Mutations in a nanobody against ribosome-binding factor A

The target is ribosome-binding factor A from Flavobacteriales; the sequence may be one domain of it.

Target sequence: MDSNRQRKVNQLLQEELAEIFRQQSADIGKNLLISVTEVKISVDLSTAKVYLSIFPPEKRSDLIEEIGIVKSQIRKILGLKLAKQLRRIPELIFRLDTTLDDIEKINKALKDGDENNILNK
Starting nanobody, the first template: QVQLQESGGGLVQAGGSLRLSCAASGNTYIIINMGWYRQAPGKEREFVAAIFGGSTTFYADSVKGRFTISRDNAKNTVYLQMNSLKPEDTAVYYCASNGGTYWGQGTQVTVSS

Predicted structure:
């Protein structure tokens, strides 16, 4: 369970990163959506895992890789926005949010009658 | 602060080709994506193509297969190679960065029939 400080920083990072990605994807292809679904900062506040949902699905692999390549620019933009609110911006680690894909795999296995134990929670 | 400068526009016959360039200067370290938009007289500005990071590209349906966007990361320059040009491609072409946060002044492309 996250501390009150961790929860506040997670929320702040999620809100500001969402705005950065919204600005970066505005007007590109009109169908590009990058959403920040969760931020998990480390206990010492030095590293943040940032979970992304990317639409359309065919762009996911390329975009998550490119986002990783430009993470220092993203961190600089974030630092400019949050200079008065955080003493130091954490290192960012971007991950794909696969929750929907995992649900689809479970639903497909159940429909196909697969007896492998797929969690039904 | 980012400044964008387009070049390479001009008059070309239908079926011809042009290559547009856009050079970025200023605080270029914040640039994540660059792209091209166009506006014909009496029409709204429309998306043409964009490159996110170094290699992930997006195109409007009307230009797919005819236009190619590329980027020279070392020079903070983006290019638009326009082949098989049609009169309906006639417009002012604008360079933009970071989803339209920064804009160039535009370069005229005129495609005669």
């Amino acid at each position: 369970m996250d501390s009150n400080r961790q929860r506040k920083v997670n929320q702040l990072l999620q809100e500001e990163l969402a705005e950065i990605f919204r600005q970066q994807s505005a007007d590109i292809g009109k169908n590009l959506l990058i959403s920040v679904t969760e931020v998990k900062i480390s206990v010492d506040l030095s590293t943040a895992k940032v979970y992304l949902s990317i639409f359309p699905p065919e762009k996911r692999s390329d975009l998550i890789e490119e986002i990783g390549i430009v993470k220092s620019q993203i961190r600089k933009i974030l630092g400019l926005k949050l200079a008065k609110q955080l003493r130091r911006i954490p290192e960012l680690i971007f991950r794909l949010d696969t929750t929907l894909d995992d649900i689809e795999k479970i639903n497909k296995a159940l429909k196909d009658g697969d007896e492998n134990n797929i969690l039904n929670k | 602060q980012v400044q964008l400068q387009e070049s390479g526009g001009g008059l070309v016959q239908a079926g011809g080709s042009l290559r547009l360039s856009c050079a970025a200067s200023g605080n270029t370290y914040i640039i994540i994506n660059m792209g091209w938009y166009r506006q014909a007289p009496g029409k709204e500005r429309e998306f043409v193509a964009a490159i996110f990071g170094g290699s992930t590209t997006f195109y409007a349906d009307s230009v797919k297969g005819r236009f190619t966007i590329s980027r020279d990361n070392a020079k903070n320059t983006v290019y638009l190679q326009m082949n098989s040009l049609k009169p309906e491609d006639t417009a002012v072409y604008y360079c933009a960065s970071n989803g339209g946060t920064y804009w160039g002044q535009g370069t005229q492309v005129t495609v005669s029939s």

Every structure, contact and verdict on binding below comes from computation; none of it was measured in an experiment.

1. The first variant carries three mutations: Tyr29Ser and Ile30Phe in CDR1, and Phe58Arg at the end of CDR2 (numbering is sequential along each chain). In the template, Tyr29 packs against the target's Lys76, Ile30 against its Ile77, and Phe58 sits among its Ile28, Leu32, Lys59 and Leu63. The variant is predicted to bind much more weakly, so the template stays as it was. The model no longer places any of the three new residues reliably. A likely factor is Arg58, which would bring a positive charge close to the target's Lys59 and into a largely greasy patch.

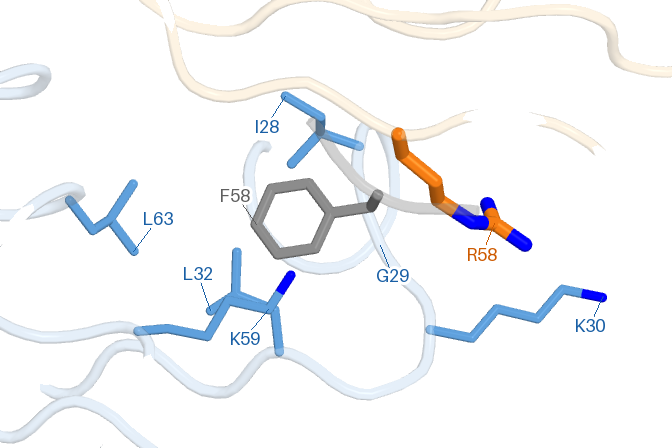
Close-up of Phe58Arg, with the old side chain in gray, the new one in orange and the target's Ile28, Gly29, Lys30, Leu32, Lys59 and Leu63 in blue. The close-ups each come from a single predicted structure, whose polar contacts are dashed; the discussion ignores those that don't recur across predictions.

2. Here there is a single mutation, Asn98Pro in CDR3. Asn98 packs against the target's Gln24. Predicted affinity falls sharply, and the template is kept. No dependable position emerges for Pro98, so there are no new contacts to read. Proline is rigid and lacks asparagine's polar side chain, and either difference may be what this short loop does not tolerate.

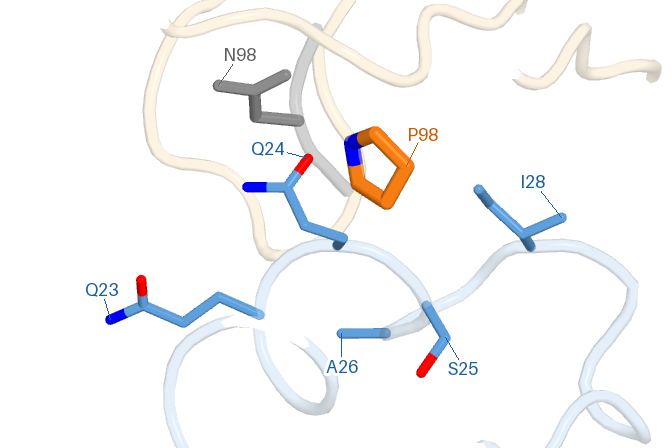
Close-up of Asn98Pro, the variant laid onto the earlier design's pose, with the target's Gln23, Gln24, Ser25, Ala26 and Ile28.

3. This variant combines Tyr29Phe and Ile32Tyr in CDR1 with Ala50Gly at the start of CDR2. Tyr29 lies on the target's Lys76, Ile32 on its Gln24, and Ala50 on its Ile28. By the score the variant is far inferior, and none of the three mutations is carried forward. The binding pose is not trustworthy at any of these positions. One plausible reason is size: Tyr32 is much bulkier than the isoleucine it replaces. The three changes were not separated, though.

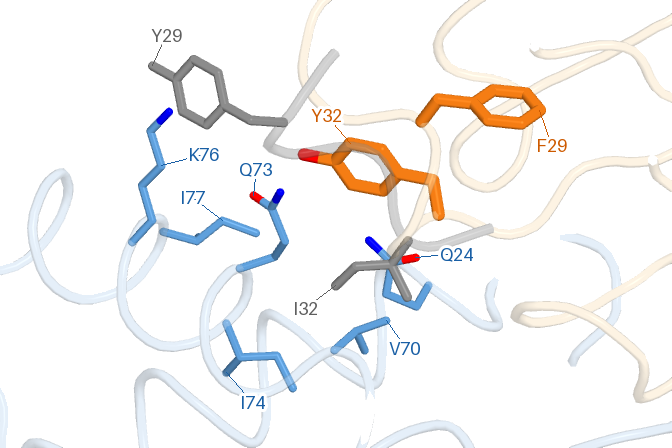
Close-up of Ile32Tyr and Tyr29Phe, with the target's Gln24, Val70, Gln73, Ile74, Lys76 and Ile77.

4. Two neighbors in CDR2 change together: Phe52Ser and Ser55Val. Phe52 packs against the target's Ile34, Leu63, Glu66 and Ile67, while Ser55 hydrogen-bonds to the target's Glu66 through both its backbone and its side chain. Together the mutations are expected to hurt binding badly, and the template is unchanged. Neither new residue is placed with confidence. The pair probably suffers from swapped chemistry, with a small polar residue where the target is mostly greasy and a greasy one where it offers a charged partner.

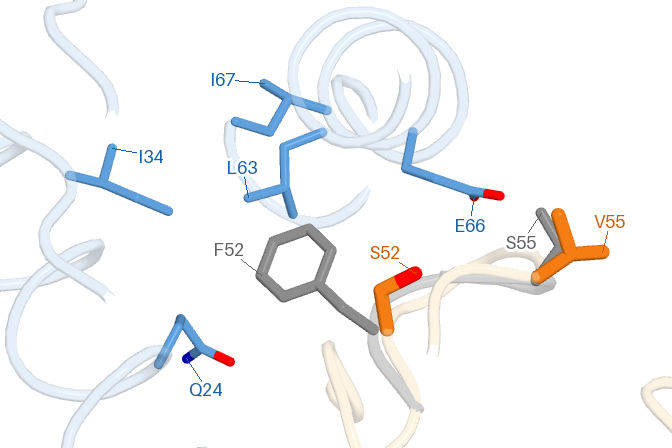
Close-up of Phe52Ser and Ser55Val, the variant laid onto the earlier design's pose, with the target's Gln24, Ile34, Leu63, Glu66 and Ile67.

5. Three loops are touched at once, by Ile31Leu in CDR1, Phe58Ile in CDR2 and Asn98Ser in CDR3. Ile31 has only slight contact with the target's Gln73; Phe58 packs on Ile28, Leu32, Lys59 and Leu63 of the target, and Asn98 on its Gln24. The prediction is much weaker binding, and the template stands. The modelled interface is too uncertain to show what the new residues do. Isoleucine is greasy but smaller than phenylalanine and not aromatic, so it may fill the space around Phe58 less well; Asn98Ser could matter just as much.

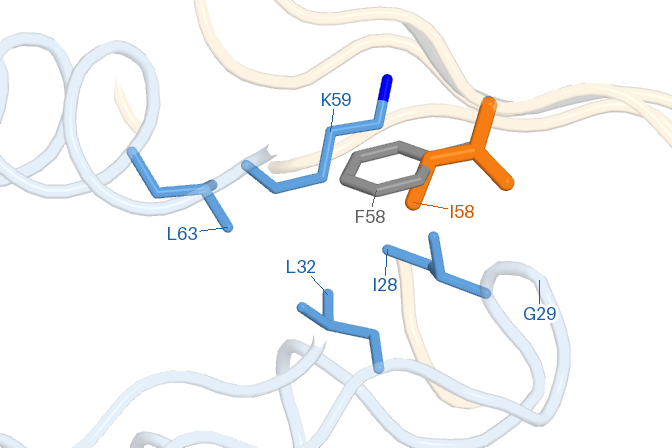
Close-up of Phe58Ile, the variant laid onto the earlier design's pose, with the target's Ile28, Gly29, Leu32, Lys59 and Leu63.

6. Next come Ile31Gly in CDR1 and Asn98Trp in CDR3. Again, Ile31 makes little contact beyond a light touch on the target's Gln73, and Asn98 packs on the target's Gln24. Predicted affinity drops a long way, so both mutations are discarded. Neither Gly31 nor Trp98 has a reliable modelled position. Tryptophan is far larger than asparagine and may simply not fit beside Gln24, although the flexibility of Gly31 could also contribute.

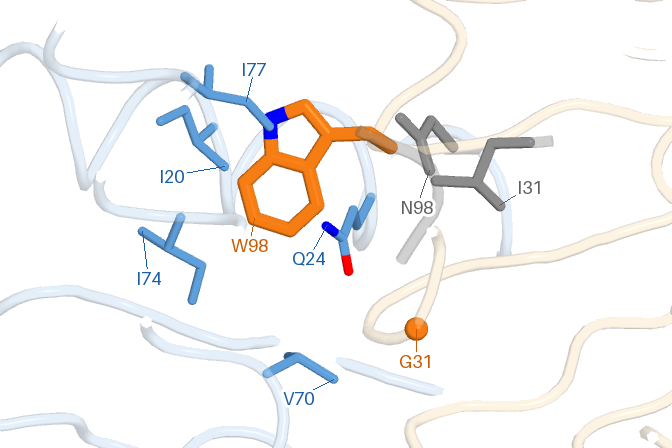
Close-up of Asn98Trp and Ile31Gly, with the target's Ile20, Gln24, Val70, Ile74 and Ile77.

7. Ser55Asn in CDR2 is paired with Gly99Ala in CDR3. Ser55 holds the target's Glu66 with backbone and side-chain hydrogen bonds, and Gly99 lies lightly against the target's Gln23, Gln24 and Asp27. The variant is inferior by a wide margin, and the template does not change. Its contacts cannot be read with confidence. Both new side chains are larger than the old ones, which may be the problem in tight spots, but the result does not say which one matters.

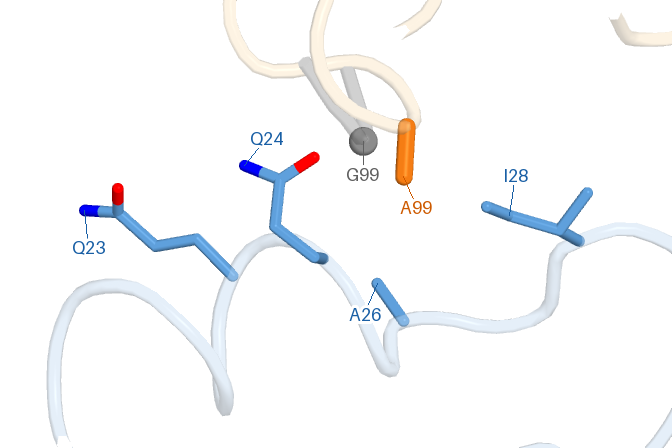
Close-up of Gly99Ala, with the target's Gln23, Gln24, Ala26 and Ile28.

8. Three mutations fall within CDR2: Phe52Trp, Gly54Val and Ser55Ala. In the template, Phe52 packs on the target's Ile34, Leu63, Glu66 and Ile67; Gly54 gives a backbone hydrogen bond to Glu66; Ser55 bonds to Glu66 through backbone and side chain. This variant is predicted to bind more tightly, and all three mutations enter the template. Trp52 now reaches the target's Gln24, Ile34, Glu66, Ile67 and Val70, and its side chain hydrogen-bonds to the backbone of Gln24. Val54 keeps the backbone bond and adds packing on Ile69. Ala55 keeps only its backbone bond, while the binder's Thr56 gains backbone and side-chain bonds to Glu66. The larger greasy surface is a likely reason, but the three contributions cannot be split.

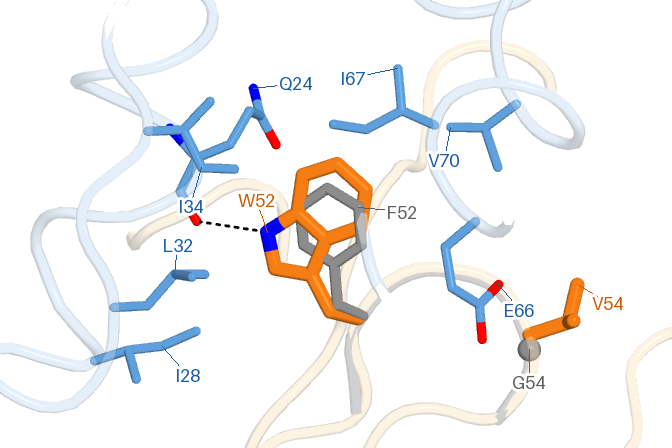
Close-up of Phe52Trp and Gly54Val, with the target's Gln24, Ile28, Leu32, Ile34, Glu66, Ile67 and Val70.

9. On the new template, the mutations are Ile32Tyr in CDR1, Thr56His in CDR2 and Gly99Ala in CDR3. Ile32 now packs on the target's Gln24, Ile74 and Ile77. Thr56 packs on Leu63 and Glu66 and hydrogen-bonds to Glu66 through backbone and side chain, and Gly99 makes a backbone hydrogen bond to Gln23. The combination is expected to hurt severely, and it is dropped. No new contact can be trusted. Tyr32 is bulkier and more polar than isoleucine, which may suit the target's Ile74 and Ile77 poorly, but the other two changes share the blame.

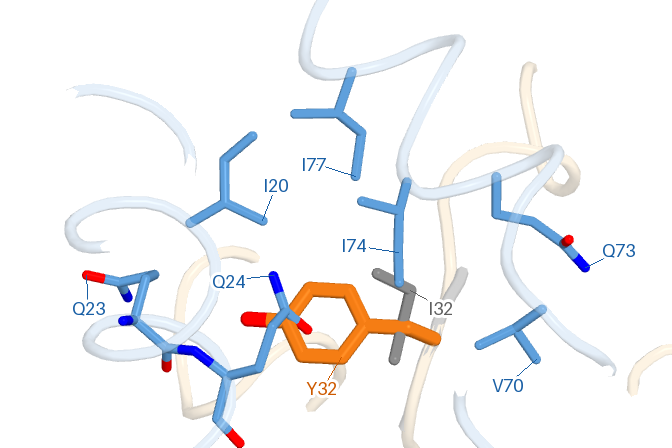
Close-up of Ile32Tyr, the variant laid onto the earlier design's pose, with the target's Ile20, Gln23, Gln24, Val70, Gln73, Ile74 and Ile77.

10. This variant has Ile31Arg in CDR1 with Ala50Val and Val54Glu in CDR2. Ile31 grazes the target's Gln73, Ala50 packs on its Ile28, and Val54 combines packing on Ile69 with a backbone hydrogen bond to Glu66. Much weaker binding is predicted, and the template is retained. The model does not settle where the new residues sit. Glu54 would bring a negative charge near the target's own Glu66, a probable source of repulsion.

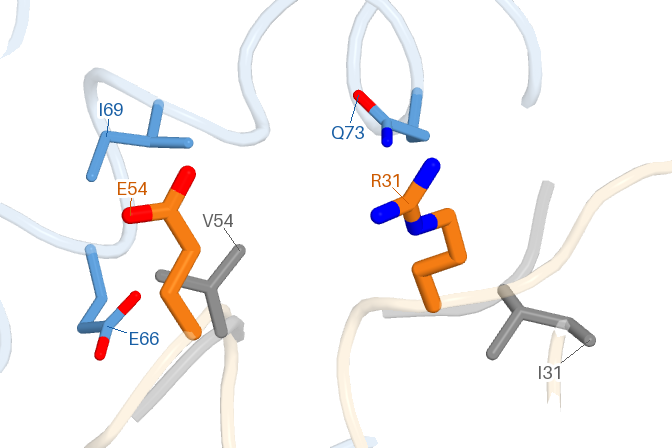
Close-up of Ile31Arg and Val54Glu, the variant laid onto the earlier design's pose, with the target's Glu66, Ile69 and Gln73.

11. Trp52Leu and Val54Gly both reduce side chains in CDR2. Trp52 packs on the target's Gln24, Ile34, Glu66, Ile67 and Val70 and hydrogen-bonds to the Gln24 backbone; Val54 covers Ile69 and bonds to Glu66 through its backbone. By the score, the variant is far inferior to the template, which stays. A firm pose is missing for both positions. Losing greasy surface at two neighboring sites is the likeliest explanation, with the share of each unknown.

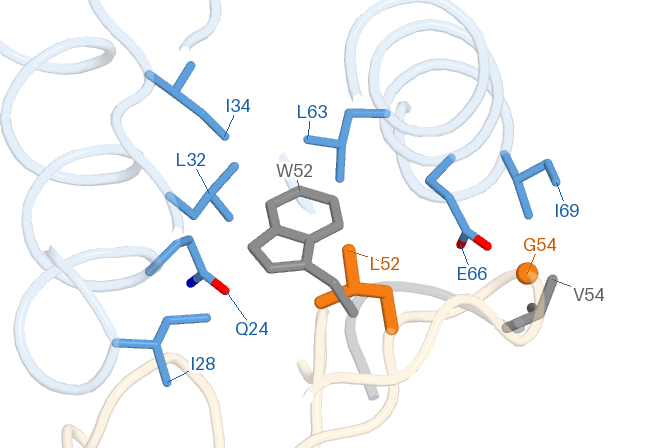
Close-up of Trp52Leu and Val54Gly, with the target's Gln24, Ile28, Leu32, Ile34, Leu63, Glu66 and Ile69.

12. Val54Ile and Phe58Ile in CDR2 are joined by Thr101Gln in CDR3. Val54 has the contacts just described, Phe58 packs on the target's Ile28, Asn31, Leu32 and Lys59, and Thr101 hydrogen-bonds to the target's Gln23. Predicted affinity falls, plainly but not drastically, and none of the mutations is kept. Ile54 retains both the Ile69 packing and the backbone bond to Glu66. Ile58, however, only skims Ile28, Leu32 and Lys59, Gln101 packs on Gln23 without the hydrogen bond, and the binder's Ala50 loses its contact with Ile28. The smaller, non-aromatic residue at 58 probably accounts for part of the loss.

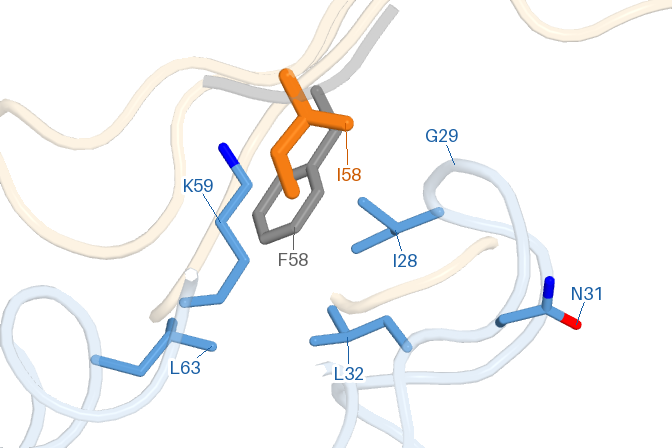
Close-up of Phe58Ile, with the target's Ile28, Gly29, Asn31, Leu32, Lys59 and Leu63.

13. Three CDR2 mutations come together: Trp52Ile, Val54Met and Phe58Thr. The old residues are the broad Trp52 contact with its bond to the Gln24 backbone, Val54 on the target's Ile69, and Phe58 on Ile28, Asn31, Leu32 and Lys59. The variant is predicted to bind far more weakly, leaving the template intact. Nothing reliable can be said about the new contacts. Two aromatic side chains disappear at once, which probably strips away much of the packing.

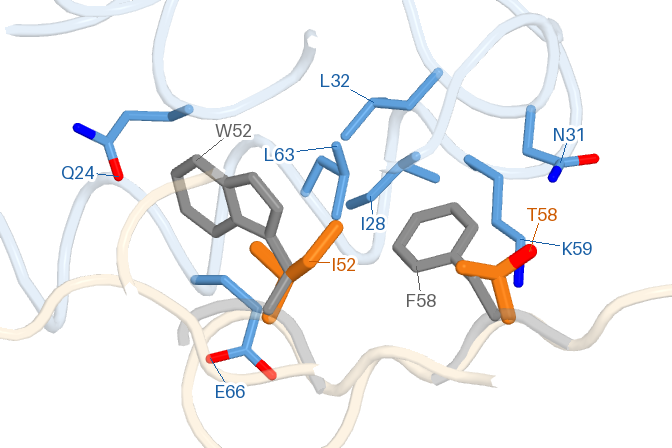
Close-up of Trp52Ile and Phe58Thr, the variant laid onto the earlier design's pose, with the target's Gln24, Ile28, Asn31, Leu32, Lys59, Leu63 and Glu66.

14. Ile31Leu in CDR1 is combined with Gly99Tyr in CDR3. Ile31 makes marginal contact with the target's Gln73, and Gly99 gives a backbone hydrogen bond to Gln23. The pair is expected to hurt, though not among the worst, and it is not adopted. Leu31 still only brushes Gln73. Tyr99 packs on the target's Gln23, Gln24, Ser25 and Ala26 and bonds through its side chain to the Gln24 backbone, while the binder's Tyr29 gains Ile77 and Leu80. Against that, the binder's Ile32 trades Ile74 and Ile77 for Gln73, and Asn33 loses its bond to the Gln24 side chain. The contacts do not fully explain the result; the bulk of Tyr99 may disturb CDR1.

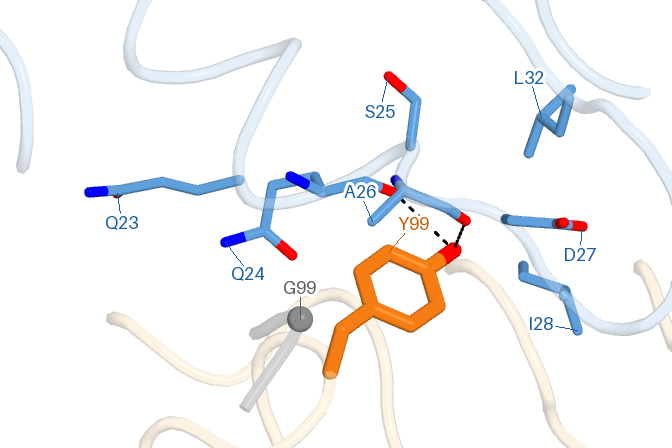
Close-up of Gly99Tyr, with the target's Gln23, Gln24, Ser25, Ala26, Asp27, Ile28 and Leu32.

15. Val54Asn in CDR2 stands alone. Val54 packs on the target's Ile69 and makes a backbone hydrogen bond to Glu66. Predicted affinity falls steeply, so valine remains in the template. Asn54 keeps the backbone bond but loses Ile69. Elsewhere in the binder, Ala50 loses Ile28, and Trp52 loses both its packing on Glu66 and its bond to the Gln24 backbone. A polar side chain is likely a poor partner for Ile69.

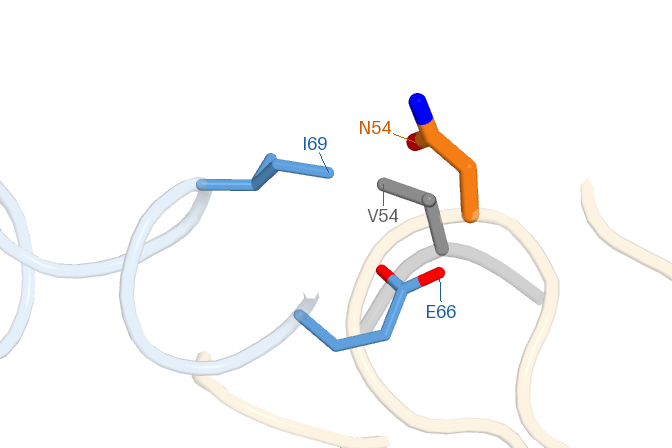
Close-up of Val54Asn, with the target's Glu66 and Ile69.

16. Another single mutation, Tyr29Asp, lies in CDR1, where Tyr29 packs on the target's Lys76. The variant is superior by the score, and Asp29 joins the template. It still packs on Lys76 and now forms a salt bridge with it, and the binder's Ile30 also comes to rest on Lys76. Trp52 loses its hydrogen bond to the Gln24 backbone. Opposite charges attract, which probably explains the gain.

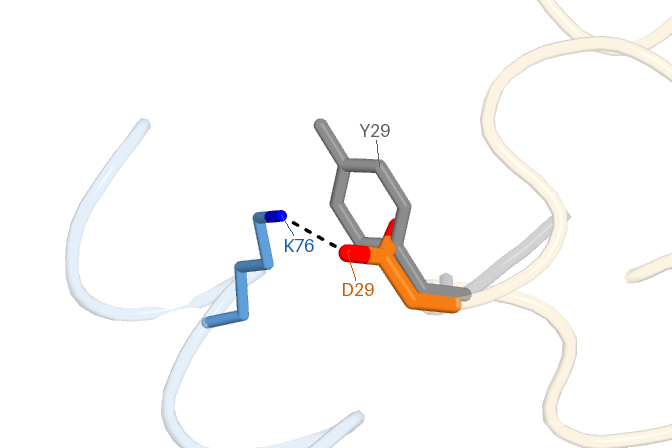
Close-up of Tyr29Asp, with the target's Lys76.

17. Ile30Ala in CDR1 is paired with Tyr59His, just after Phe58. Ile30 packs on the target's Lys76 and Ile77, whereas Tyr59 has only a faint contact with Asn31. The variant is predicted to bind more weakly, and the template keeps both original residues. Ala30 merely touches the target's Gln73, and His59 remains at the edge of Asn31. The binder's Trp52 also loses Glu66 and Val70, and Thr56 loses Leu63. Alanine is probably too short to cover Lys76 and Ile77.

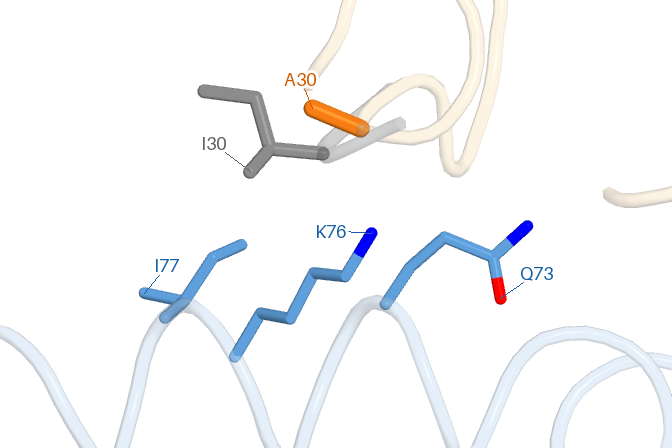
Close-up of Ile30Ala, with the target's Gln73, Lys76 and Ile77.

18. Two CDR1 mutations, Ile31Leu and Asn33Thr, make up this variant. Ile31 lies at the margin near the target's Gln73, and the Asn33 side chain hydrogen-bonds to both the backbone and the side chain of Gln24. The pair is expected to help, and both mutations are carried forward. Leu31 makes no more contact than before. Thr33 bonds to Gln24 through its backbone, keeps a bond to the Gln24 side chain, and packs on it. The binder's Ile32 gains Val70 and Gln73, and Trp52 gains Phe21, at the cost of the Thr57 backbone bond to Lys59 and Phe58's packing on Leu63. Thr33 may suit Gln24 by pairing a hydroxyl with a methyl group, but Leu31 was not tested apart from it.

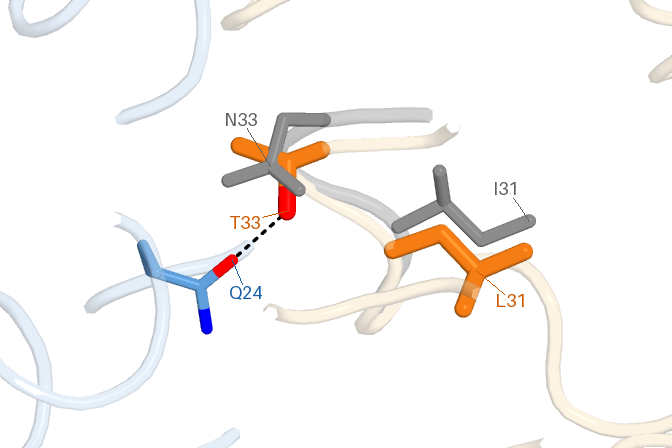
Close-up of Asn33Thr and Ile31Leu, with the target's Gln24.

The best design overall is this last one, carrying Tyr29Asp, Ile31Leu, Asn33Thr, Phe52Trp, Gly54Val and Ser55Ala. It is predicted to bind far more tightly than the starting nanobody.

Final nanobody: QVQLQESGGGLVQAGGSLRLSCAASGNTDILITMGWYRQAPGKEREFVAAIWGVATTFYADSVKGRFTISRDNAKNTVYLQMNSLKPEDTAVYYCASNGGTYWGQGTQVTVSS

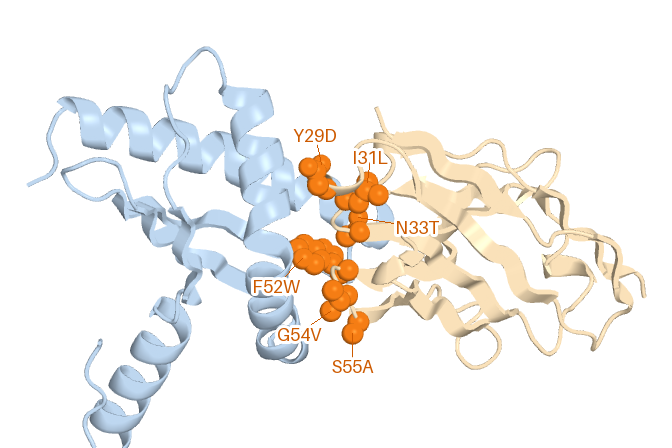
The whole final complex, with the target in pale blue, the binder in pale orange and the side chains that differ from the start as orange spheres.

What does this target want from a binder? The predictions favor a broad, greasy CDR2 flanked by a few well-placed polar contacts. Position 52 appears to want a large aromatic: Trp52 spans the target's Phe21, Gln24, Ile34, Leu63, Glu66, Ile67 and Val70, and every variant with serine, leucine or isoleucine there does worse, though always alongside other mutations. Position 54 favors valine against Ile69. Asparagine alone is costly there; glycine, glutamate, methionine and isoleucine also lose, but only in combinations. Phe58 is best left alone, since arginine, isoleucine and threonine all appear in losing variants.

In CDR1, an acidic residue at 29 suits Lys76, the clearest single gain. Isoleucine at 30 and 32 covers the neighboring greasy surface, and Thr33 looks good on Gln24. Position 31 is unsettled: leucine occurs in losing and winning variants alike. Backbone bonds from positions 54 to 56 hold Glu66, where small residues at 55 and threonine at 56 fit the best design.

In CDR3, the predictions favor keeping Asn98, Gly99 and Thr101, which face Gln23 and Gln24. Proline at 98 is harmful by itself; the evidence against other replacements in this loop is less direct, because they were always combined with further changes. The main things to avoid are polar side chains facing Ile69, shrinking the aromatics of CDR2, and added bulk in CDR3.